# A nanobody against ribosomal protein uS3

The target was small ribosomal subunit protein uS3 from Clostridium perfringens.

Target sequence: MGQKVHPHGLRVGVIKDWDAKWYADKKNFADNLIEDQQIRKFIKKELFSAGIAKIEIERSAKRVKLNIHTAKPGVIIGKGGSGIERLKASLKNIIAEKNVLINIVEVKNAETNAQLMAENIAAQLEKRISFRRAMKQTIQRAMKAGTLGVKTACSGRLGGAEIARTEQYNEGTIPLQTIRADIDYGFAEADTTYGKIGVKVWVYNGEVLPTKKVEKKEEANA

Starting nanobody, numbered sequentially along the chain: QGQLVESGGGLVQPGGSLRLSCADAGDTFSTNTMAWYRQAPGKERELVARIMSDGDTYYADFVKGRFTISRDNAKSTLYLQMNSLKPEDTAMYYCARRQKDPVTGEWFNYWGQGTRVTVSA

Predicted complex (target, then binder):
């Protein structure tokens, strides 16, 4: 176990440590981790077209609750809920002997969601759109939508170049090592004819204050 | 959340100056990131300048040192000093407050109604 870095918790004080909320002993912990991985892989593959920003997994004794954050909830839910019922059925093959509850959460600002932005850039690269254009247009849309800063980075044989390299573009501010920054991170890969290109996106959403401690401190000062 | 009310727009000759103000009726101004955006006729809204709660600033490239954003936390007021105005600066100018939805957790801008700036020869 080298350096473990949470994609959503990188270098910030108020970031989600886990997309999972449960506890188990050593044996059940490992089994639950494997199950979580299988669930995430299945959902990401089957619902890719809906734009999956994150999947939160909550577990209790015989229940697994999935909060699926998506740009397009209608694609997942389907007519009369038919899509969500099919999803439940498929997940029971993965989640043995547990009740599955699925909650669909809409991502209203998909153009500033780092994971969805990374996937969009990757899709454009697979369609042979210029990496530079895809990266800069993505930054422009996010800045117009009100983010405080955006950084994009693509690594690989960019434009079919013989030697792999990394190019990055940014606008606004991406603070280094501040606990008061809400930074959203996303990663995707583009499968190109010259190999894979890694796409990374950082979005500085806003200034974050410790919720309980800041509220109590402000009340005391008043 | 309190309303944002912009003022200080008007008609000015090229090379002139204006000072825009934005009063924040809410009580959280000192902790919010504040910004000025503009929208010219037929164009998309674009960032002009942004100021953090601690006073850190960011300017769009087209500003080129001509505008200065500032804040007065005691008066809950945001300012934009606009110097060396050009006809291309003609636009509706909007005050924005960066907020996080307490229910969804998503970040968004709360917009004022705007103040018109016209720069004409």
């Amino acid at each position: 176990m080298g350096q473990k870095v949470h994609p959503h918790g990188l270098r910030v004080g108020v970031i989600k440590d886990w997309d999972a909320k449960w506890y188990a002993d050593k044996k059940n912990f490992a089994d639950n981790l494997i199950e979580d991985q299988q669930i995430r892989k299945f959902i990401k593959k089957e619902l890719f077209s809906a734009g999956i920003a994150k999947i939160e997994i909550e577990r209790s004794a015989k229940r697994v609750k999935l909060n699926i954050h998506t740009a397009k909830p209608g694609v997942i839910i389907g007519k009369g809920g038919s899509g969500i019922e099919r999803l439940k059925a498929s997940l029971k093959n993965i989640i043995a002997e547990k009740n599955v509850l699925i909650n669909i959460v809409e991502v209203k600002n998909a153009e500033t969601n780092a994971q969805l932005m990374a996937e969009n850039i990757a899709a454009q690269l697979e369609k042979r759109i210029s990496f530079r254009r895809a990266m800069k247009q993505t930054i422009q849309r996010a800045m117009k939508a009100g983010t405080l800063g955006v950084k994009t980075a693509c690594s690989g044989r960019l434009g079919g170049a013989e030697i792999a390299r990394t190019e990055q573009y940014n606008e606004g501010t991406i603070p280094l090592q501040t606990i008061r920054a809400d930074i959203d991170y996303g990663f995707a890969e583009a499968d190109t004819t010259y190999g894979k290109i890694g796409v990374k996106v950082w979005v500085y959403n806003g200034e974050v204050l410790p919720t309980k401690k800041v509220e109590k401190k402000e009340e005391a000062n008043a | 959340q309190g309303q944002l009310v912009e003022s200080g727009g008007g008609l000015v000759q090229p090379g002139g100056s204006l000072r825009l103000s934005c009063a924040d009726a809410g009580d959280t101004f000192s902790t919010n990131t504040m910004a000025w955006y503009r929208q010219a006729p037929g164009k998309e809204r674009e960032l002009v300048a942004r100021i953090m709660s601690d006073g850190d600033t960011y300017y769009a490239d087209f500003v080129k040192g001509r505008f200065t954003i500032s804040r007065d936390n005691a008066k809950s007021t945001l300012y934009l000093q606009m110097n060396s105005l050009k006809p291309e600066d003609t636009a509706m100018y909007y005050c924005a407050r960066r907020q996080k939805d307490p229910v969804t957790g998503e970040w968004f801008n709360y917009w004022g109604q705007g103040t018109r700036v016209t720069v004409s020869a």

Every structure and effect on binding described here was computed rather than measured.

## CDR1 beside target Glu207

Round 1 made the binder replacement N32Y, and the variant was predicted to bind about as well as the starting design. Asn32 had only grazed target Glu207, and the larger tyrosine merely brushed Glu207 and Lys212, so its ring apparently found little to settle against. The starting sequence remained the working design.

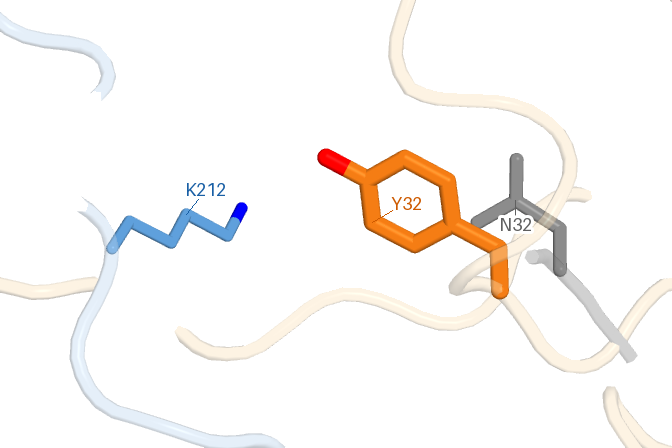
N32Y near target Lys212, with the old side chain gray, the new one orange and the target blue. In every panel, a dashed line is a polar contact in that particular model; a bond that most other predictions lack is treated as absent in the text.

In round 2, the T33P change was about neutral for modelled binding and was not kept. Thr33 had rested on target Leu148 and hydrogen-bonded to Glu207 through both backbone and side chain. Proline, lacking an amide hydrogen and a hydroxyl, gave up those bonds but lay against both residues. New contacts elsewhere, with target Lys213 and Lys217, may have offset the loss.

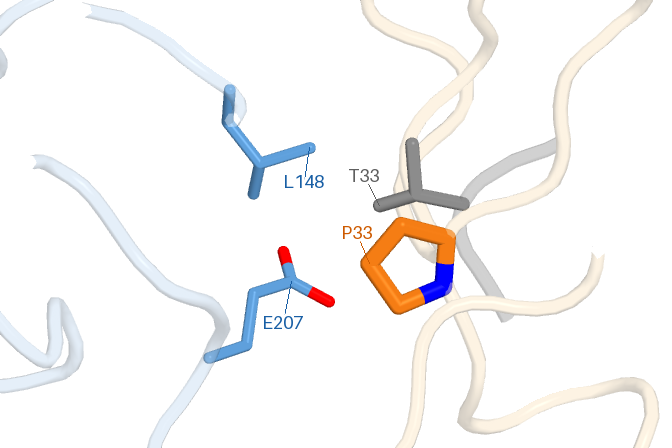
T33P with target Leu148 and Glu207.

## The large side chains of CDR2 and CDR3

Following W107Y and N109L in round 3, the complex was predicted to be far less stable. Binder Trp107 had lain along target Asn205, Gly206 and Glu207 and hydrogen-bonded to Asp182, whereas binder Asn109 hardly reached the target. The variant could not be placed reliably and was dropped. Loss of the indole seemed the likelier cause, although the replacements were not separated.

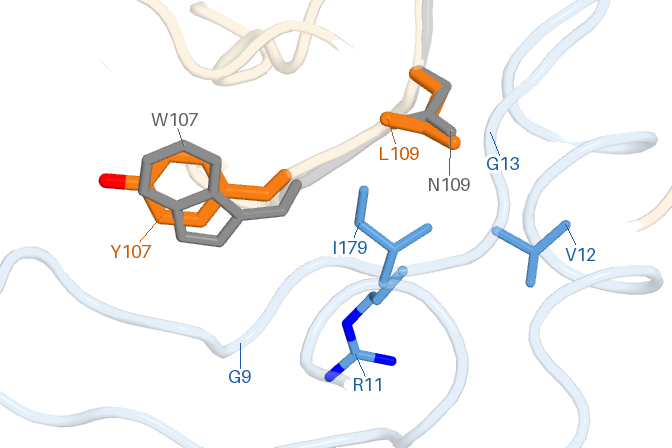
W107Y and N109L with target Gly9, Arg11, Val12 and Ile179, the old binder overlaid on the new pose.

Carrying M52Y in round 4, the binder was severely impaired in predicted binding, and methionine stayed. Met52 had fitted against target Leu148, Tyr204 and Glu207, but with tyrosine no dependable arrangement emerged. A flexible thioether can probably follow this surface in a way that a rigid ring cannot.

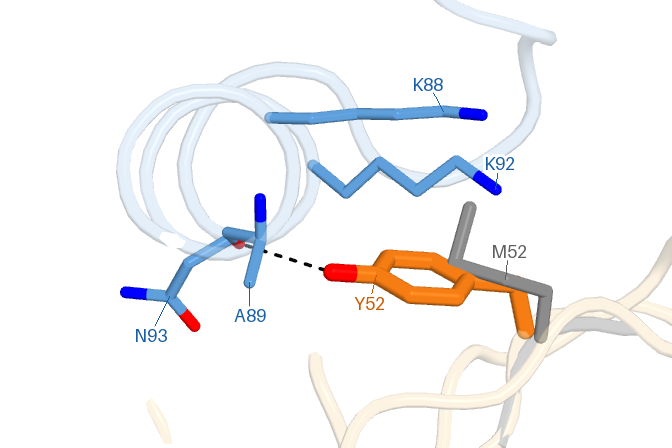
M52Y with target Lys88, Ala89, Lys92 and Asn93, the old binder overlaid on the new pose.

In round 5, the Y58T form was computed to perform on a par with the working design, which was retained. Tyr58 had covered target Met143 and Gly172 and hydrogen-bonded to the Gly172 backbone, while threonine made no lasting contact. Either the ring contributed little, or adjustments such as a new bond from binder Arg50 to the target Thr147 backbone compensated.

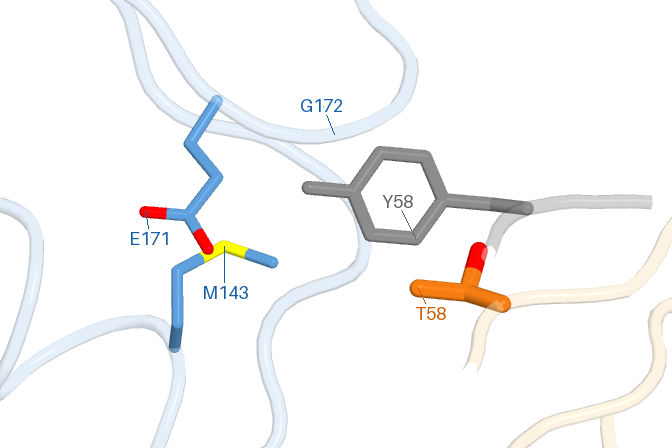
Y58T with target Met143, Glu171 and Gly172.

## Hydrogen bonds and packing across the CDRs

The variant of round 6, with T31I and T33V, was expected to bind worse and was set aside. Ile31 kept the threonine's contact with target Leu209 and also reached Lys213. Val33, similar in shape to threonine but without its hydroxyl, lost the hydrogen bonds to target Glu207 and the contact with Leu148. The binder shifted, and its Arg50 and Met52 also lost interactions with Leu148. Neither replacement could be blamed alone.

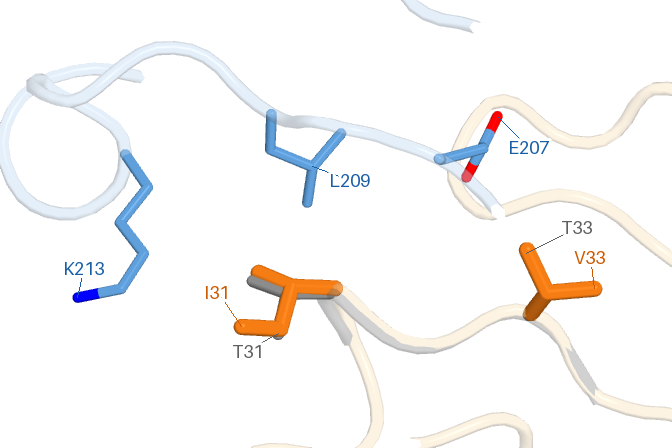
T31I and T33V with target Glu207, Leu209 and Lys213, the old binder overlaid on the new pose.

In round 7, the E106N change helped predicted binding and entered the working design. Binder Glu106 had hydrogen-bonded to target Lys108 and Asn109, whereas the shorter asparagine only skimmed Lys108 and the target's own Glu106. These contacts did not explain the gain, though removing a negative charge near a target glutamate may have relieved repulsion.

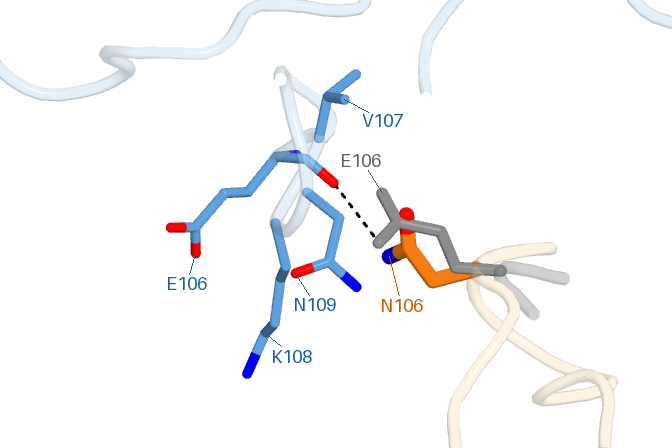
E106N with target Glu106, Val107, Lys108 and Asn109.

After Y58A and W107T in round 8, the modelled complex was much less stable, and both were discarded. Tyr58 had been touching target Met143, Glu171 and Gly172, and Trp107 the stretch from target Asn205 to Glu207. With both rings gone, no trustworthy pose remained. The earlier tolerance of Y58T cast suspicion on the loss of tryptophan, without proving it responsible.

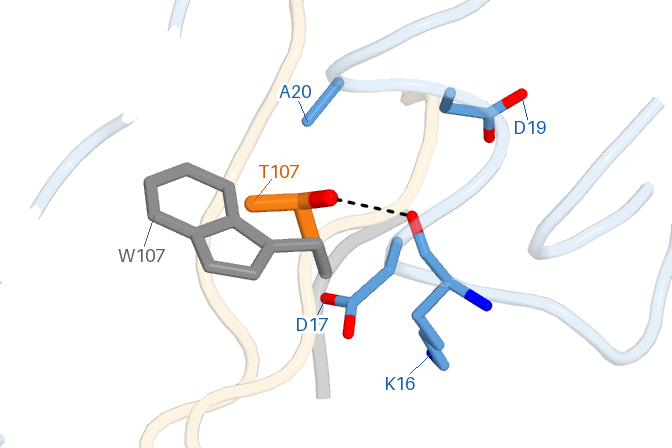
W107T with target Lys16, Asp17, Asp19 and Ala20, the old binder overlaid on the new pose.

With M52Q and Y58D in round 9, the binder fell far below the working design in predicted binding. Its position became uncertain, and the pair was rejected. Glutamine put a polar amide where Met52 had met target Leu148, and aspartate put a negative charge where Tyr58 had hydrogen-bonded to target Glu171. Either mismatch could have contributed.

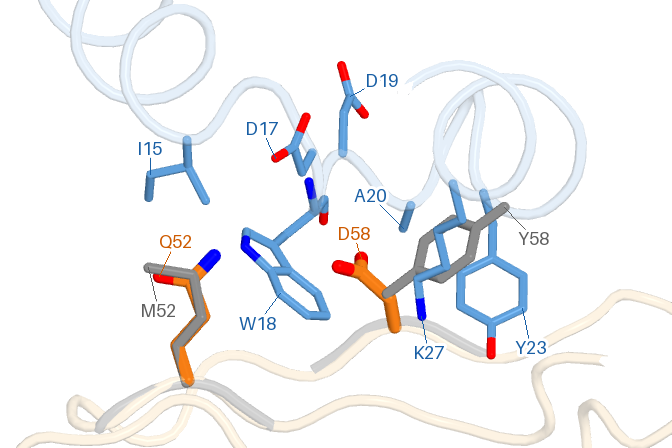
M52Q and Y58D with target Ile15, Trp18, Tyr23 and Lys27, the old binder overlaid on the new pose.

Round 10 combined D56N with N106E, and this form was computed to perform slightly better, becoming the working design. Asn56 hydrogen-bonded to target Thr173 as the aspartate had, and the restored Glu106 regained its bonds to target Lys108 and Asn109. The binder now differed from the start only by D56N, so its advantage over the start belonged to that replacement. Perhaps a neutral amide made the same bond at a lower cost in shedding water.

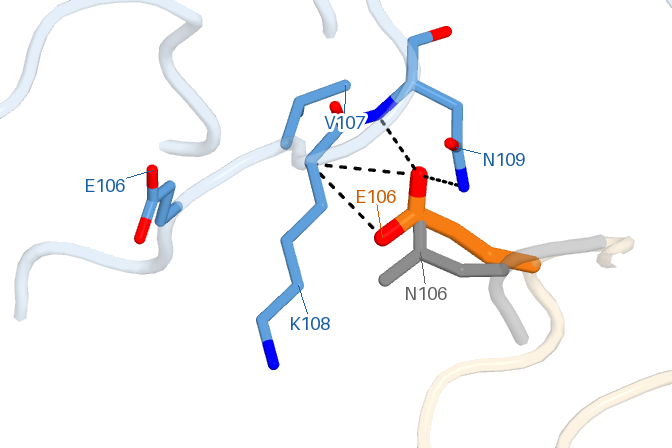
N106E with target Glu106, Val107, Lys108 and Asn109.

## Around target Glu207 and Leu209

The S53V variant of round 11 was predicted to bind worse, so serine was kept. Ser53 had held target Glu207 through both backbone and hydroxyl. Valine preserved the backbone bond and pressed against Glu207 and Leu209, but its side chain offered the carboxylate no donor. Binder Thr33 also lost its backbone bond to Glu207, suggesting that the added nonpolar contact did not repay a disturbed polar network.

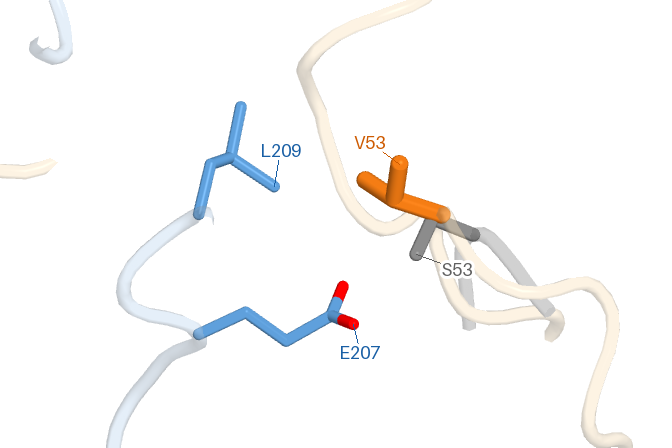
S53V with target Glu207 and Leu209.

In round 12, the T31G change made little difference to computed binding and was not adopted. Thr31 had leaned on target Leu209, while glycine made only glancing contact with Glu207, Pro210 and Thr211. The threonine side chain therefore appeared to add little.

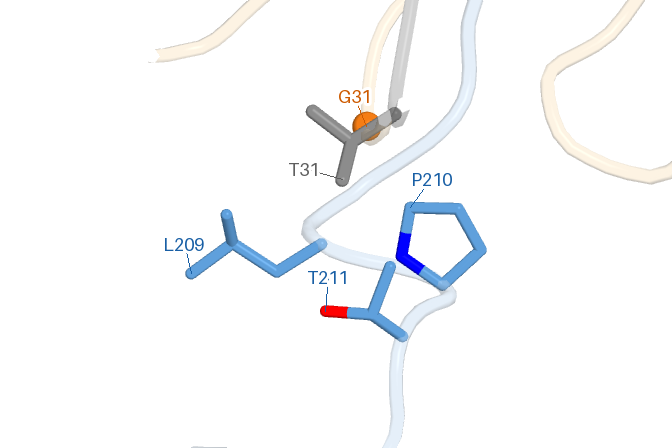
T31G with target Leu209, Pro210 and Thr211.

Following W107H in round 13, the complex was expected to be far less stable, and tryptophan stayed. Trp107 had spanned target Asn205 to Val208 while hydrogen-bonding to Asp182, but the histidine variant had no well-defined placement. Histidine also offers a ring NH, so the breadth and reach of the indole probably mattered. This round isolated the sensitivity that the paired replacements had suggested.

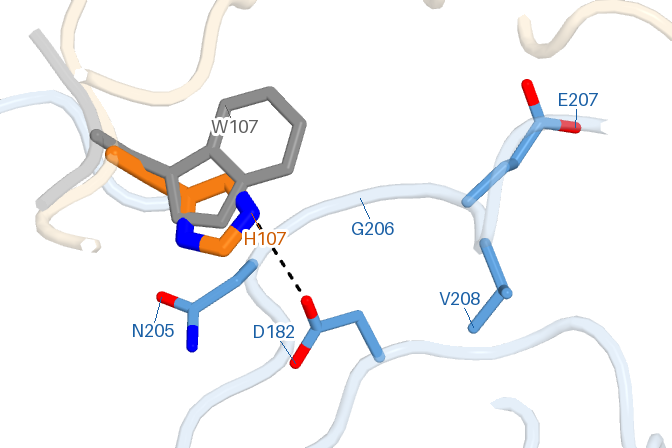
W107H with target Asp182 and Asn205 to Val208.

Carrying T31S and M52R in round 14, the binder was greatly impaired in modelled binding, and neither was retained. No credible pose was found. Serine only trimmed the side chain facing target Leu209, whereas arginine introduced a charge where methionine had met target Leu148 and Tyr204. Since position 31 had tolerated glycine, M52R was the stronger suspect, though it was not tested alone.

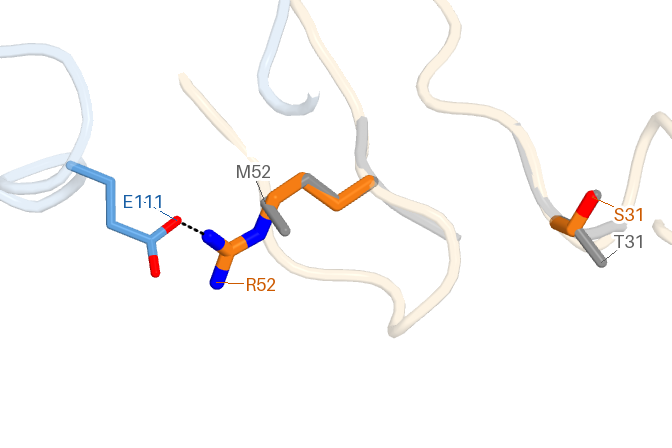
T31S and M52R with target Glu111, the old binder overlaid on the new pose.

## Binder positions 106 and 31

In round 15, the E106Q form was predicted to perform slightly better than the working design and took its place. The glutamate had hydrogen-bonded to target Lys108 and Asn109, while glutamine bonded to the backbone of target Glu106 and Lys108. Glutamine keeps the length of glutamate, loses the charge and can donate hydrogen bonds. Together with E106N, this suggested a preference for a neutral amide.

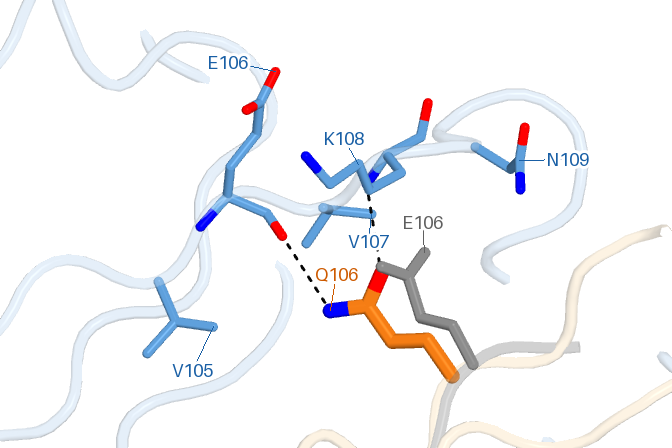
E106Q with target Val105 to Asn109.

The Q106M variant of round 16 was computed to bind far worse and was dropped. The glutamine's bonds to the target backbone disappeared, and the binder took a different pose in which Met106 just grazed target Pro210. Methionine is similar in size but has no side-chain donor, so neutrality without polarity was apparently insufficient.

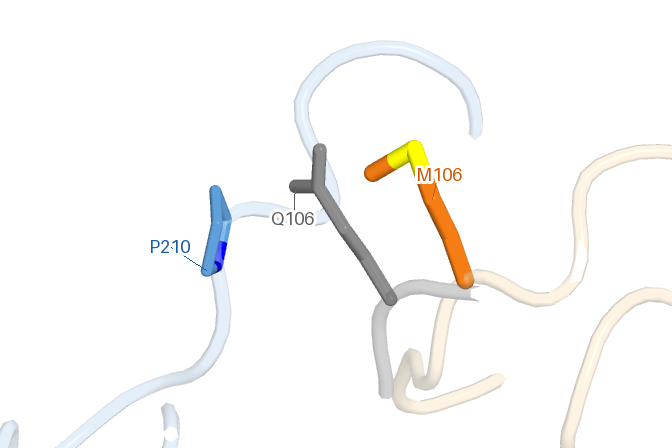
Q106M with target Pro210, the old binder overlaid on the new pose.

In round 17, the T31F change badly hurt predicted binding, and threonine remained. Phenylalanine kept the contact with target Leu209 and added Pro210, but the binder shifted, and its Thr33 and Met52 both came away from target Leu148. Making room for the ring probably displaced more valuable contacts, consistent with the tolerance of glycine and the shift in the variant containing Ile31.

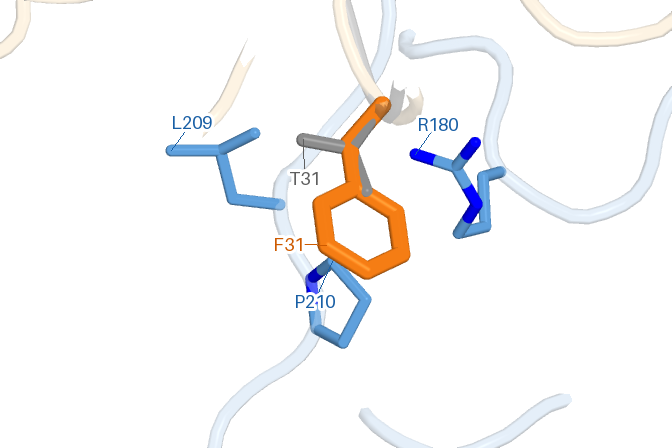
T31F with target Arg180, Leu209 and Pro210, the old binder overlaid on the new pose.

## The interface as a whole

The best design, from round 15, carried D56N and E106Q. It was predicted to bind far better than the start, with a confidently modelled interface.

Final sequence: QGQLVESGGGLVQPGGSLRLSCADAGDTFSTNTMAWYRQAPGKERELVARIMSDGNTYYADFVKGRFTISRDNAKSTLYLQMNSLKPEDTAMYYCARRQKDPVTGQWFNYWGQGTRVTVSA

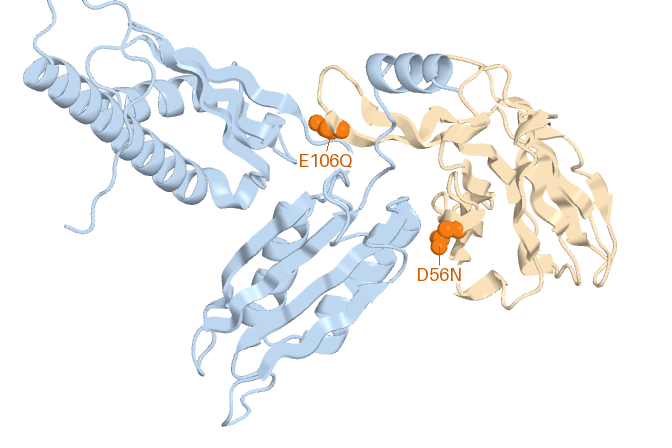
The final complex, with the target pale blue, the binder pale orange and side chains that differ from the start as orange spheres.

The predictions favored a binder organized around target Leu148 and the loop containing Glu207. The binder positions that appeared to carry the interface were Trp107, a broad ring that also bonded to target Asp182; Met52, flexible and nonpolar against Leu148; and Ser53, a small hydroxyl donor to Glu207. Binder Thr33 shared the hold on Glu207, although proline was tolerated. Binder Arg50, Arg98 and Lys100 made polar contacts whose importance went untested.

Predicted gains came from neutral amides in place of acids at binder positions 56 and 106, while positions 31 and 58 could each accept a smaller residue. The predictions argued against shrinking Trp107, putting an aromatic ring at 31 or 52, or placing a nonpolar side chain at 53 or 106. Polar or charged residues at 52 also looked unfavorable, though only in paired replacements.